Reading Nanobody Variants Against a DUF3168 Domain-Containing Protein

The target is a DUF3168 domain-containing protein from Staphylococcus.

Target sequence: MSRHPLVRMYQLINSNDELVQLIKSKQKTKTDELPIFTFKIPETYQKTEYAPFIRLTVINLGNAVYRDNDSDHYLFSFAVETFAKSISEAYEISQKIISIFKTIDSKCFAQDLSEDEEFSLYNNMLSFRVLLNGKEQ

Starting nanobody, numbered straight along the chain: QVKLQESGGGLVQPGGSLRLSCASSVPLGTLEAIGWYRQAPGKQRELVAGIFSGGVIEYADSVKGRFTISRDDAKNTVFLQMNSLTTEDTAVYYCNAVLMRDYLLRMYWGQGTQVTVSS

Predicted structure:
Amino acid sequence: MSRHPLVRMYQLINSNDELVQLIKSKQKTKTDELPIFTFKIPETYQKTEYAPFIRLTVINLGNAVYRDNDSDHYLFSFAVETFAKSISEAYEISQKIISIFKTIDSKCFAQDLSEDEEFSLYNNMLSFRVLLNGKEQ
Amino acid sequence: QVKLQESGGGLVQPGGSLRLSCASSVPLGTLEAIGWYRQAPGKQRELVAGIFSGGVIEYADSVKGRFTISRDDAKNTVFLQMNSLTTEDTAVYYCNAVLMRDYLLRMYWGQGTQVTVSS
Repeated sequence: MSRHPLVRMYQLINSNDELVQLIKSKQKTKTDELPIFTFKIPETYQKTEYAPFIRLTVINLGNAVYRDNDSDHYLFSFAVETFAKSISEAYEISQKIISIFKTIDSKCFAQDLSEDEEFSLYNNMLSFRVLLNGKEQ
Repeated sequence: QVKLQESGGGLVQPGGSLRLSCASSVPLGTLEAIGWYRQAPGKQRELVAGIFSGGVIEYADSVKGRFTISRDDAKNTVFLQMNSLTTEDTAVYYCNAVLMRDYLLRMYWGQGTQVTVSS
């Protein structure tokens, strides 16, 4: 198996029913698609009324990590940013995201809260690290 | 937008077989991923089988050796052959596709097809 690691993380969170329902319960303007984006958030979603929304980004996709005689694992680091109208909303969603990635032994090693004054949103950035098997990639 | 249409679900006895089909409105080669998820009552939706960019195939451990995913590029169709079915395979099965373009990922779902395994 060799899924691109970001696709794997995207599928894991976007297919989790509890997270999907939590996000939808907070949306003022409902959308057909769950508002989970990679790298860029489309300008049409950069509005308070569409919050909460999530951005996935790659921090580092490392080369193979040697194990025994052969390179069969690698370290993948990625960020999950929750943009929300309040700190408590951002934290609630972030806690669910943390629990989802625990299921694949991906540890959250940082949380960085900031405010986007232009759009009146809070951004809670979670940083994750996971060791992936090259054969399972 | 990608439209996905499942077919082939139904009622089957334990030990039986079903073949699910999913027709895609876009060529399968343009997709980052296409495959099948399932959701049993009260359970989380789980990946059953997927075909990923580069022709890589993944199966859930619970279905390995019993289920086979395949594709027909000329018909834009992906299939799930399900053999040796048990009551634990009872679920709604969803076709799922991921499109990546310019670093934007979008995920699309079919409406689902019910598979029920019971005597």

Every structure here is computed, and every change in binding reflects how a structure prediction model scores the interface of that variant; nothing has been measured.

The first variant carries two mutations in CDR2 of the nanobody: phenylalanine 52 to tyrosine and valine 56 to glutamine. In the starting design, Phe52 lies against the target's Arg3, while Val56 rests on the target's Met1 and Ser2. What happens when both side chains gain a polar group?

Result: The pair is expected to enhance affinity, and both mutations are carried forward. The nanobody settles into a somewhat different pose. Tyr52 now covers the target's His4, Val7 and Gln11 and hydrogen-bonds to Gln11. Gln56 hydrogen-bonds to His4 and to the backbone of Glu136, and also touches Gln137. Elsewhere, the binder's Glu58 gains a salt bridge with the target's Arg8, and its Tyr37 loses a hydrogen bond to Gln11. The new polar groups probably suit this mixed, partly polar surface, but the two mutations arrive together, so neither can be credited alone.

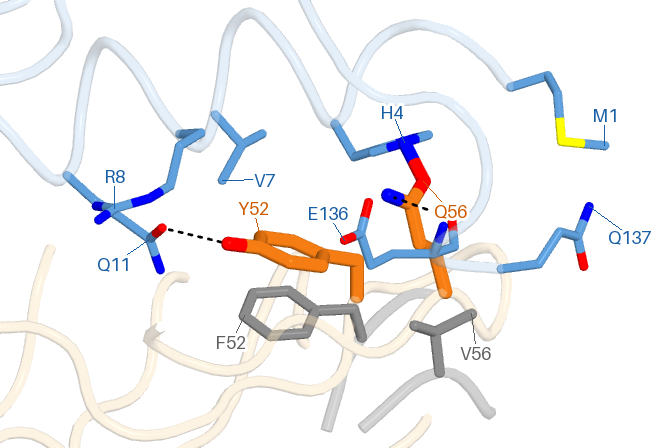
Close-up of phenylalanine 52 to tyrosine and valine 56 to glutamine, with the old side chains in gray, the new ones in orange and the target's residues, including His4, Gln11 and Glu136, in blue. Only one of the repeated predictions is pictured each time, with dashes for its possible hydrogen bonds; the description keeps to bonds found in a majority of the models.

Next, still in CDR2, comes glutamate 58 to tryptophan. In the current lead, Glu58 sits on the target's Arg8 and forms a salt bridge with it. Can a large, neutral aromatic ring stand in for that charge pairing?

Result: By prediction, yes: the mutation is expected to enhance affinity strongly, and Trp58 joins the current lead. The ring lies against both Arg8 and Glu136 of the target. The binder's Glu32 gains a salt bridge with the target's Arg3, while Met100 loses its contact with Thr38 and Leu105 loses a backbone hydrogen bond to Tyr10. A likely reason is that the broad tryptophan side chain covers more of the target than glutamate does, which may outweigh the lost salt bridge.

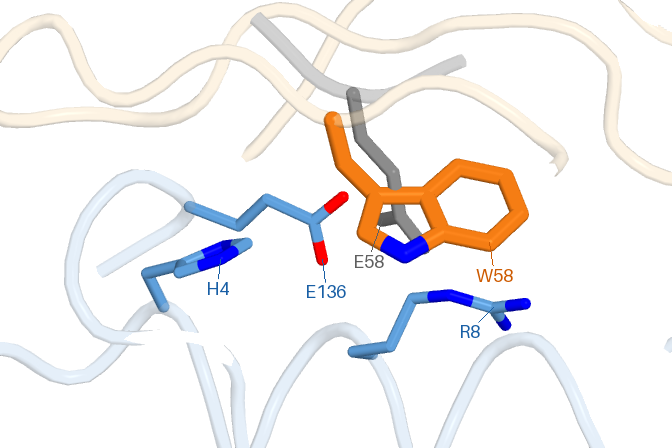
Close-up of glutamate 58 to tryptophan, with the target's His4, Arg8 and Glu136.

Consider now a variant with mutations in two loops: tyrosine 52 to leucine in CDR2 and leucine 104 to lysine in CDR3. Tyr52 touches the target's His4, Val7, Arg8 and Gln11 and hydrogen-bonds to Gln11. Leu104 nestles against the target's Pro35 and Phe37. How does the interface take the loss of a hydroxyl in one place and the arrival of a positive charge in another?

Result: This variant is expected to reduce affinity severely, so the current lead stays unchanged. The model no longer places the nanobody with confidence, and there are no reliable new contacts to describe. Leucine cannot make tyrosine's hydrogen bond, and a charged lysine is probably a poor match for proline and phenylalanine. Which mutation does more of the harm cannot be told from the pair.

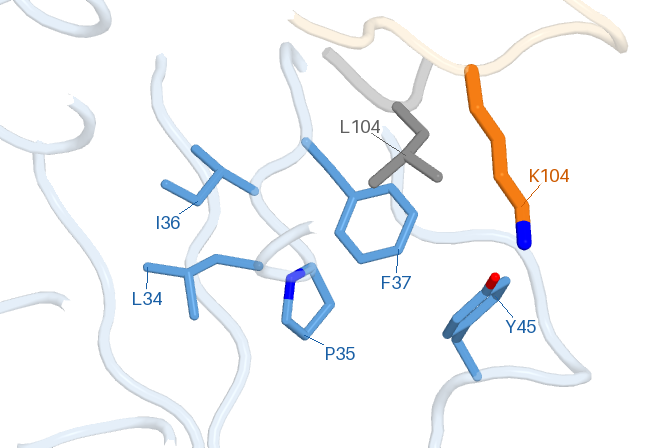
Close-up of leucine 104 to lysine, with the variant laid onto the earlier design's pose beside the target's Pro35 and Phe37.

What if leucine 104 in CDR3 becomes methionine instead? The old residue touches the target's Pro35 and Phe37, and methionine is also hydrophobic and of similar size.

Result: Affinity is expected to stay about the same, and Leu104 is kept. Met104 touches the same two target residues, and the binder's Arg45 gains a salt bridge with the target's Asp17. The even outcome probably reflects how alike the two side chains are in size and polarity.

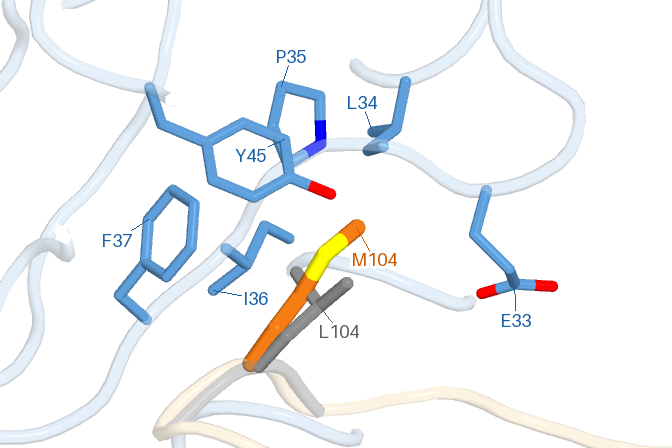
Close-up of leucine 104 to methionine, with the target's Pro35 and Phe37 among the residues drawn.

The next mutation is tyrosine 52 to phenylalanine in CDR2, which removes a single hydroxyl group. Tyr52 contacts the target's His4, Val7, Arg8 and Gln11, with a hydrogen bond to Gln11. Is the aromatic ring enough by itself?

Result: Apparently not. The mutation is expected to reduce affinity severely, and the model gives no pose it trusts, so Tyr52 remains. Since the ring is kept and the hydroxyl is not, the lost hydrogen bond to Gln11 is a plausible cause. Phenylalanine does occupy this position in the starting design, but there the nanobody sits in a different pose.

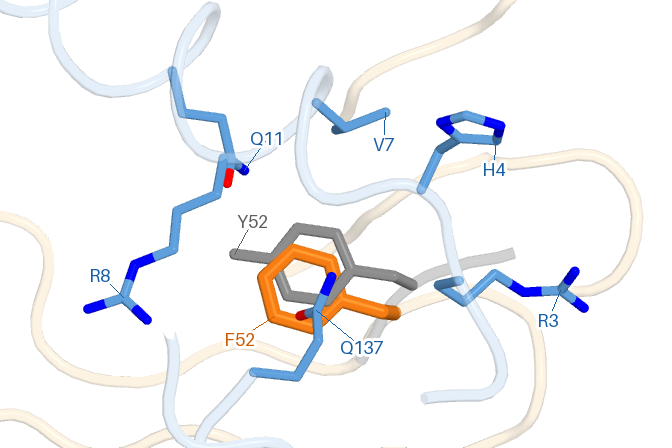
Close-up of tyrosine 52 to phenylalanine, with the target's His4, Val7, Arg8 and Gln11 among the residues drawn.

In CDR3, the following variant changes arginine 106 to isoleucine. Arg106 lies against the target's Glu33, a residue of opposite charge with which it forms a salt bridge in the starting design, though not in the current lead. Does giving up the positive charge cost anything?

Result: The prediction points the other way: the mutation is expected to enhance affinity, and Ile106 is carried forward. It still rests against Glu33, with no other change in contacts. The contacts therefore do not explain the gain.

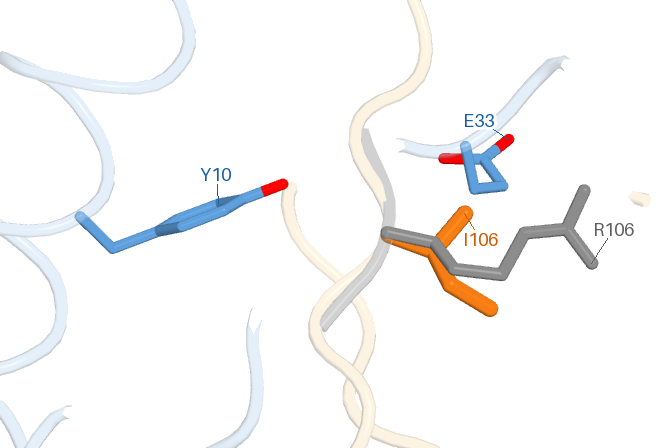
Close-up of arginine 106 to isoleucine, with the target's Tyr10 and Glu33.

Isoleucine 57, in CDR2, lies at the edge of the interface and makes only slight contact with the target's Glu136. What follows from isoleucine 57 to leucine, a swap between side chains of equal size and similar character?

Result: No real change in affinity is expected, and Ile57 stays. Leu57 has the same marginal contact with Glu136, which fits a position that contributes little.

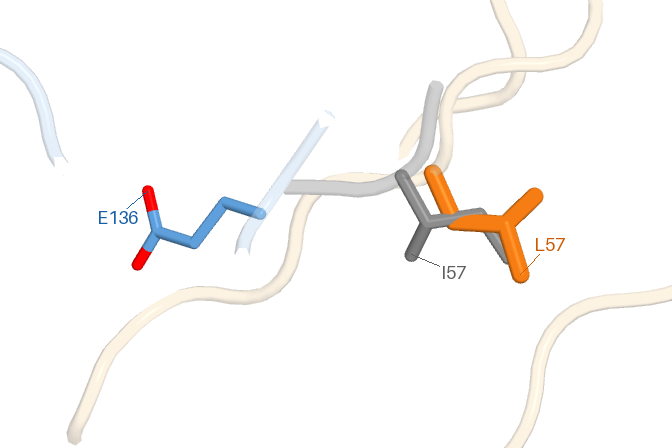
Close-up of isoleucine 57 to leucine, with the target's Glu136.

Two neighbors in CDR3 change together in the next variant: leucine 104 to valine and leucine 105 to tyrosine. Leu104 touches the target's Pro35 and Phe37. Leu105 touches the target's Tyr10 and Thr38, and its backbone hydrogen-bonds with the backbone of Ile36. Can this stretch take a smaller residue followed by a larger one?

Result: The double mutation is expected to reduce affinity severely, and the current lead is retained. Val104 keeps Phe37 but loses Pro35. Tyr105 keeps its earlier contacts, backbone bond included, and adds Val7. The binder's Met100 moves from the target's Arg3 to Thr38. The shorter valine may fill its site less well, but the bulkier tyrosine could also be to blame, and this pair does not separate them.

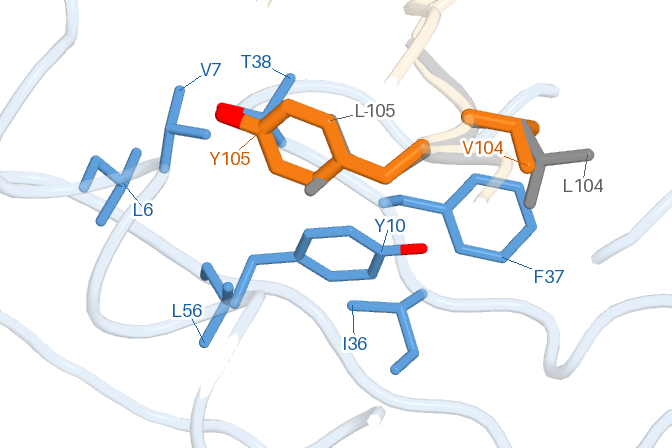
Close-up of leucine 104 to valine and leucine 105 to tyrosine, with the target's Tyr10, Phe37 and Thr38 among the residues drawn.

Valine 98, also in CDR3, lies against the target's Val7 and Tyr10. Does valine 98 to phenylalanine, which puts a large ring where a small side chain was, improve that contact?

Result: The mutation is expected to reduce affinity severely. The model has no confident placement for this variant, and Val98 is kept. The likeliest reading is that the space beside Val7 and Tyr10 is too tight for phenylalanine.

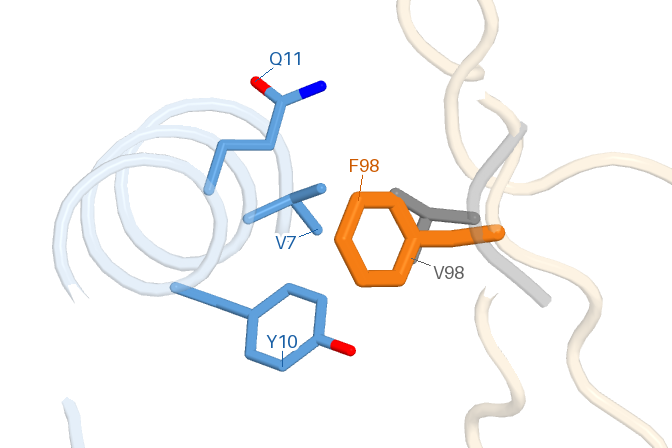
Close-up of valine 98 to phenylalanine, with the variant laid onto the earlier design's pose beside the target's Val7, Tyr10 and Gln11.

Back in CDR2, what does isoleucine 57 to methionine do? The isoleucine just grazes the target's Glu136, and methionine is longer and more flexible.

Result: Affinity is expected to hold steady, and the current lead does not change. Met57 now rests on the target's Gln137 instead, a new contact that seems to add little.

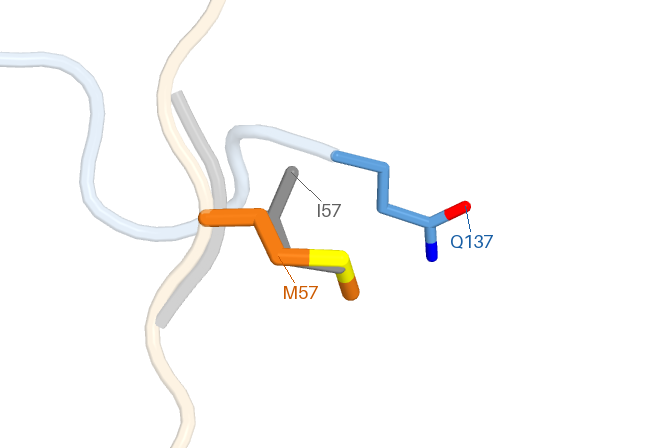
Close-up of isoleucine 57 to methionine, with the target's Gln137.

Tyrosine 59, near the end of CDR2, also has only a faint contact with Glu136 of the target. How much is lost with tyrosine 59 to glycine, which removes the whole side chain?

Result: Very little, by prediction: affinity is expected to remain about the same, and Tyr59 stays in the current lead. Gly59 has no lasting contact with the target. The binder's Lys64 loses a salt bridge with Glu136, while its Leu47 gains contacts with the target's Arg8 and Gln11. Those gains may offset the loss.

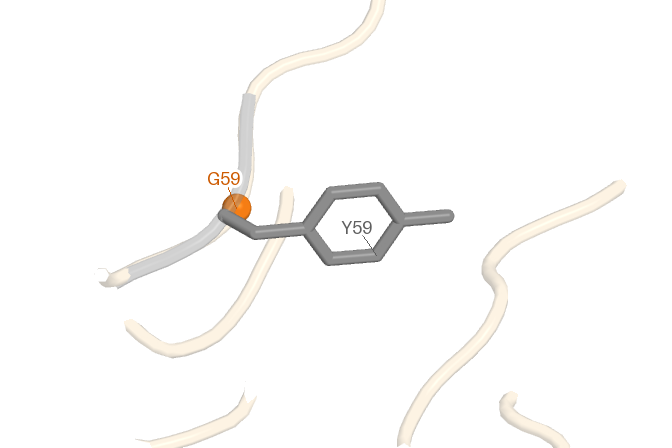
Close-up of tyrosine 59 to glycine, with no target residue near enough to be drawn.

Position 52 returns with tyrosine 52 to aspartate. The tyrosine covers the target's His4, Val7, Arg8 and Gln11 and hydrogen-bonds to Gln11. Could a small, negatively charged side chain do the same work, given that Arg8 is close by?

Result: The mutation is expected to reduce affinity severely, so Tyr52 is kept. Asp52 touches only His4, and no salt bridge with Arg8 appears. Aspartate is probably too small to replace the broad contact made by the tyrosine ring.

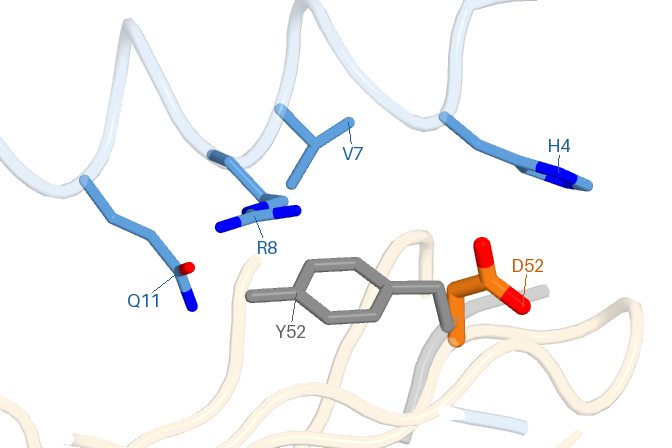
Close-up of tyrosine 52 to aspartate, with the target's His4, Val7, Arg8 and Gln11.

The next variant joins isoleucine 57 to histidine with tryptophan 58 to valine, side by side in CDR2. Ile57 has its slight contact with the target's Glu136, and Trp58 lies on Arg8 and Glu136. What remains when the large ring gives way to a small side chain?

Result: Affinity is expected to fall steeply, and neither mutation is kept. Val58 scarcely reaches Arg8 and Glu136, and His57 has the same faint contact as before. The binder's Trp109 gains a contact with the target's Ser15. The lost bulk at position 58 is a reasonable suspect, though histidine 57 is not tested alone.

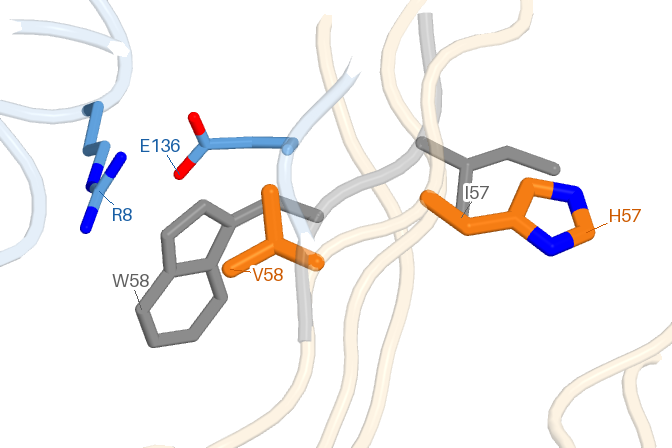
Close-up of isoleucine 57 to histidine and tryptophan 58 to valine, with the target's Arg8 and Glu136.

Does isoleucine 57 to tyrosine turn that slight contact with Glu136 into something firmer?

Result: Not noticeably. Affinity is expected to be about unchanged, and Ile57 stays. Tyr57 lightly meets both Glu136 and Gln137 of the target, so the added ring seems to find little to hold.

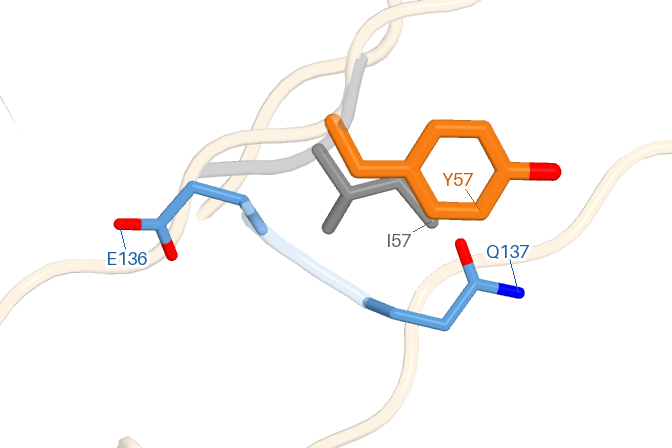
Close-up of isoleucine 57 to tyrosine, with the target's Glu136 and Gln137.

In CDR3, leucine 104 to alanine keeps a hydrophobic side chain but trims it to a stub. Leu104 touches the target's Pro35 and Phe37. Is hydrophobic character enough here without the size?

Result: This mutation is expected to reduce affinity severely, and Leu104 remains. Ala104 still touches both Pro35 and Phe37. The binder's Ile106 even gains a backbone hydrogen bond to Tyr10, and its Trp109 a contact with Ser15, while Met100 loses its contact with Arg3. Alanine probably fills the site too poorly for these gains to make up the difference.

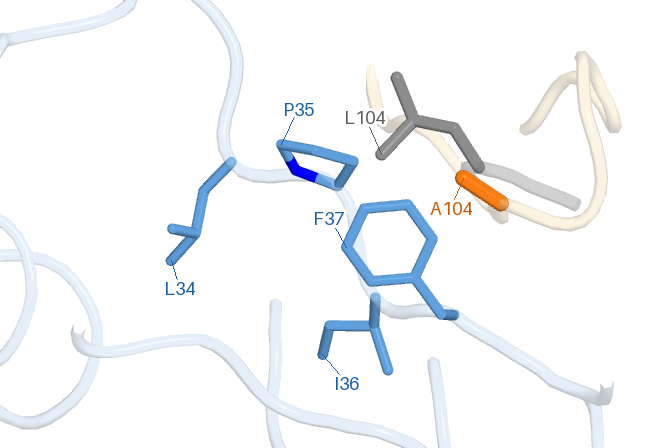
Close-up of leucine 104 to alanine, with the target's Pro35 and Phe37 among the residues drawn.

Tyrosine 52 to phenylalanine now comes round a second time, in a lead that carries Ile106 instead of Arg106. Tyr52 has the same contacts with His4, Val7, Arg8 and Gln11, including the hydrogen bond. Does the new background alter the answer?

Result: It does not. The mutation is again expected to reduce affinity severely, again without a trustworthy pose, and Tyr52 is retained. The missing hydroxyl remains the plausible cause.

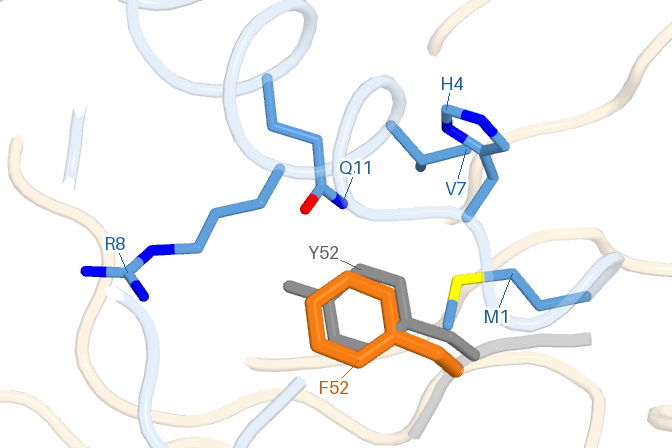
Close-up of tyrosine 52 to phenylalanine in the later lead, with the target's His4, Val7, Arg8 and Gln11 among the residues drawn.

In CDR1, glutamate 32 forms a salt bridge with the target's Arg3. What does glutamate 32 to arginine do, reversing the charge at that spot?

Result: The mutation is expected to reduce affinity severely, and the model loses confidence in the pose, so Glu32 stays. Two positive charges facing each other would be expected to repel, which fits the outcome.

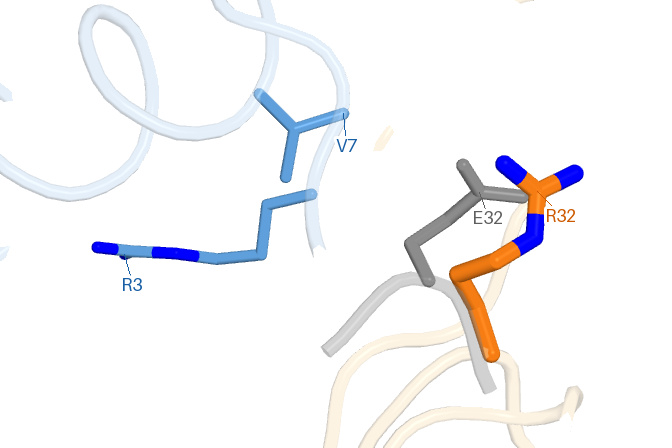
Close-up of glutamate 32 to arginine, with the target's Arg3 and Val7.

The best design overall is therefore the current lead with Tyr52, Gln56, Trp58 and Ile106, which is expected to bind far more strongly than the starting nanobody.

Final nanobody: QVKLQESGGGLVQPGGSLRLSCASSVPLGTLEAIGWYRQAPGKQRELVAGIYSGGQIWYADSVKGRFTISRDDAKNTVFLQMNSLTTEDTAVYYCNAVLMRDYLLIMYWGQGTQVTVSS

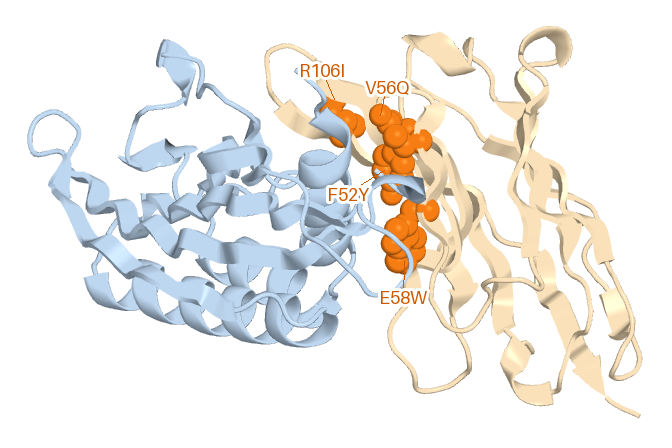
The whole final complex, with the target in pale blue, the binder in pale orange and the side chains that differ from the start as orange spheres.

What does this target want from a binder? The predictions favor tyrosine at position 52, where the ring covers His4, Val7, Arg8 and Gln11 and the hydroxyl allows a hydrogen bond; phenylalanine and aspartate both fare badly there. At position 58 they favor a large aromatic side chain, tryptophan, over Arg8 and Glu136. Position 104 calls for a hydrophobic side chain of leucine or methionine size against Pro35 and Phe37: alanine is too small, and valine and lysine appear only in failing pairs. Position 98 favors a compact valine beside Val7 and Tyr10, and position 32 a negative charge facing Arg3.

Some lessons are softer. Isoleucine is preferred to arginine at position 106, for reasons the contacts do not show. Glutamine 56 arrives together with tyrosine 52, so its own share is unknown, and tyrosine at 105 is tested only beside valine 104. Positions 57 and 59 look tolerant, since leucine, methionine and tyrosine at 57 and glycine at 59 change little. The predictions advise against a positive charge opposite Arg3, a bulky ring at position 98, and any loss of size at position 104 or of the hydroxyl at position 52.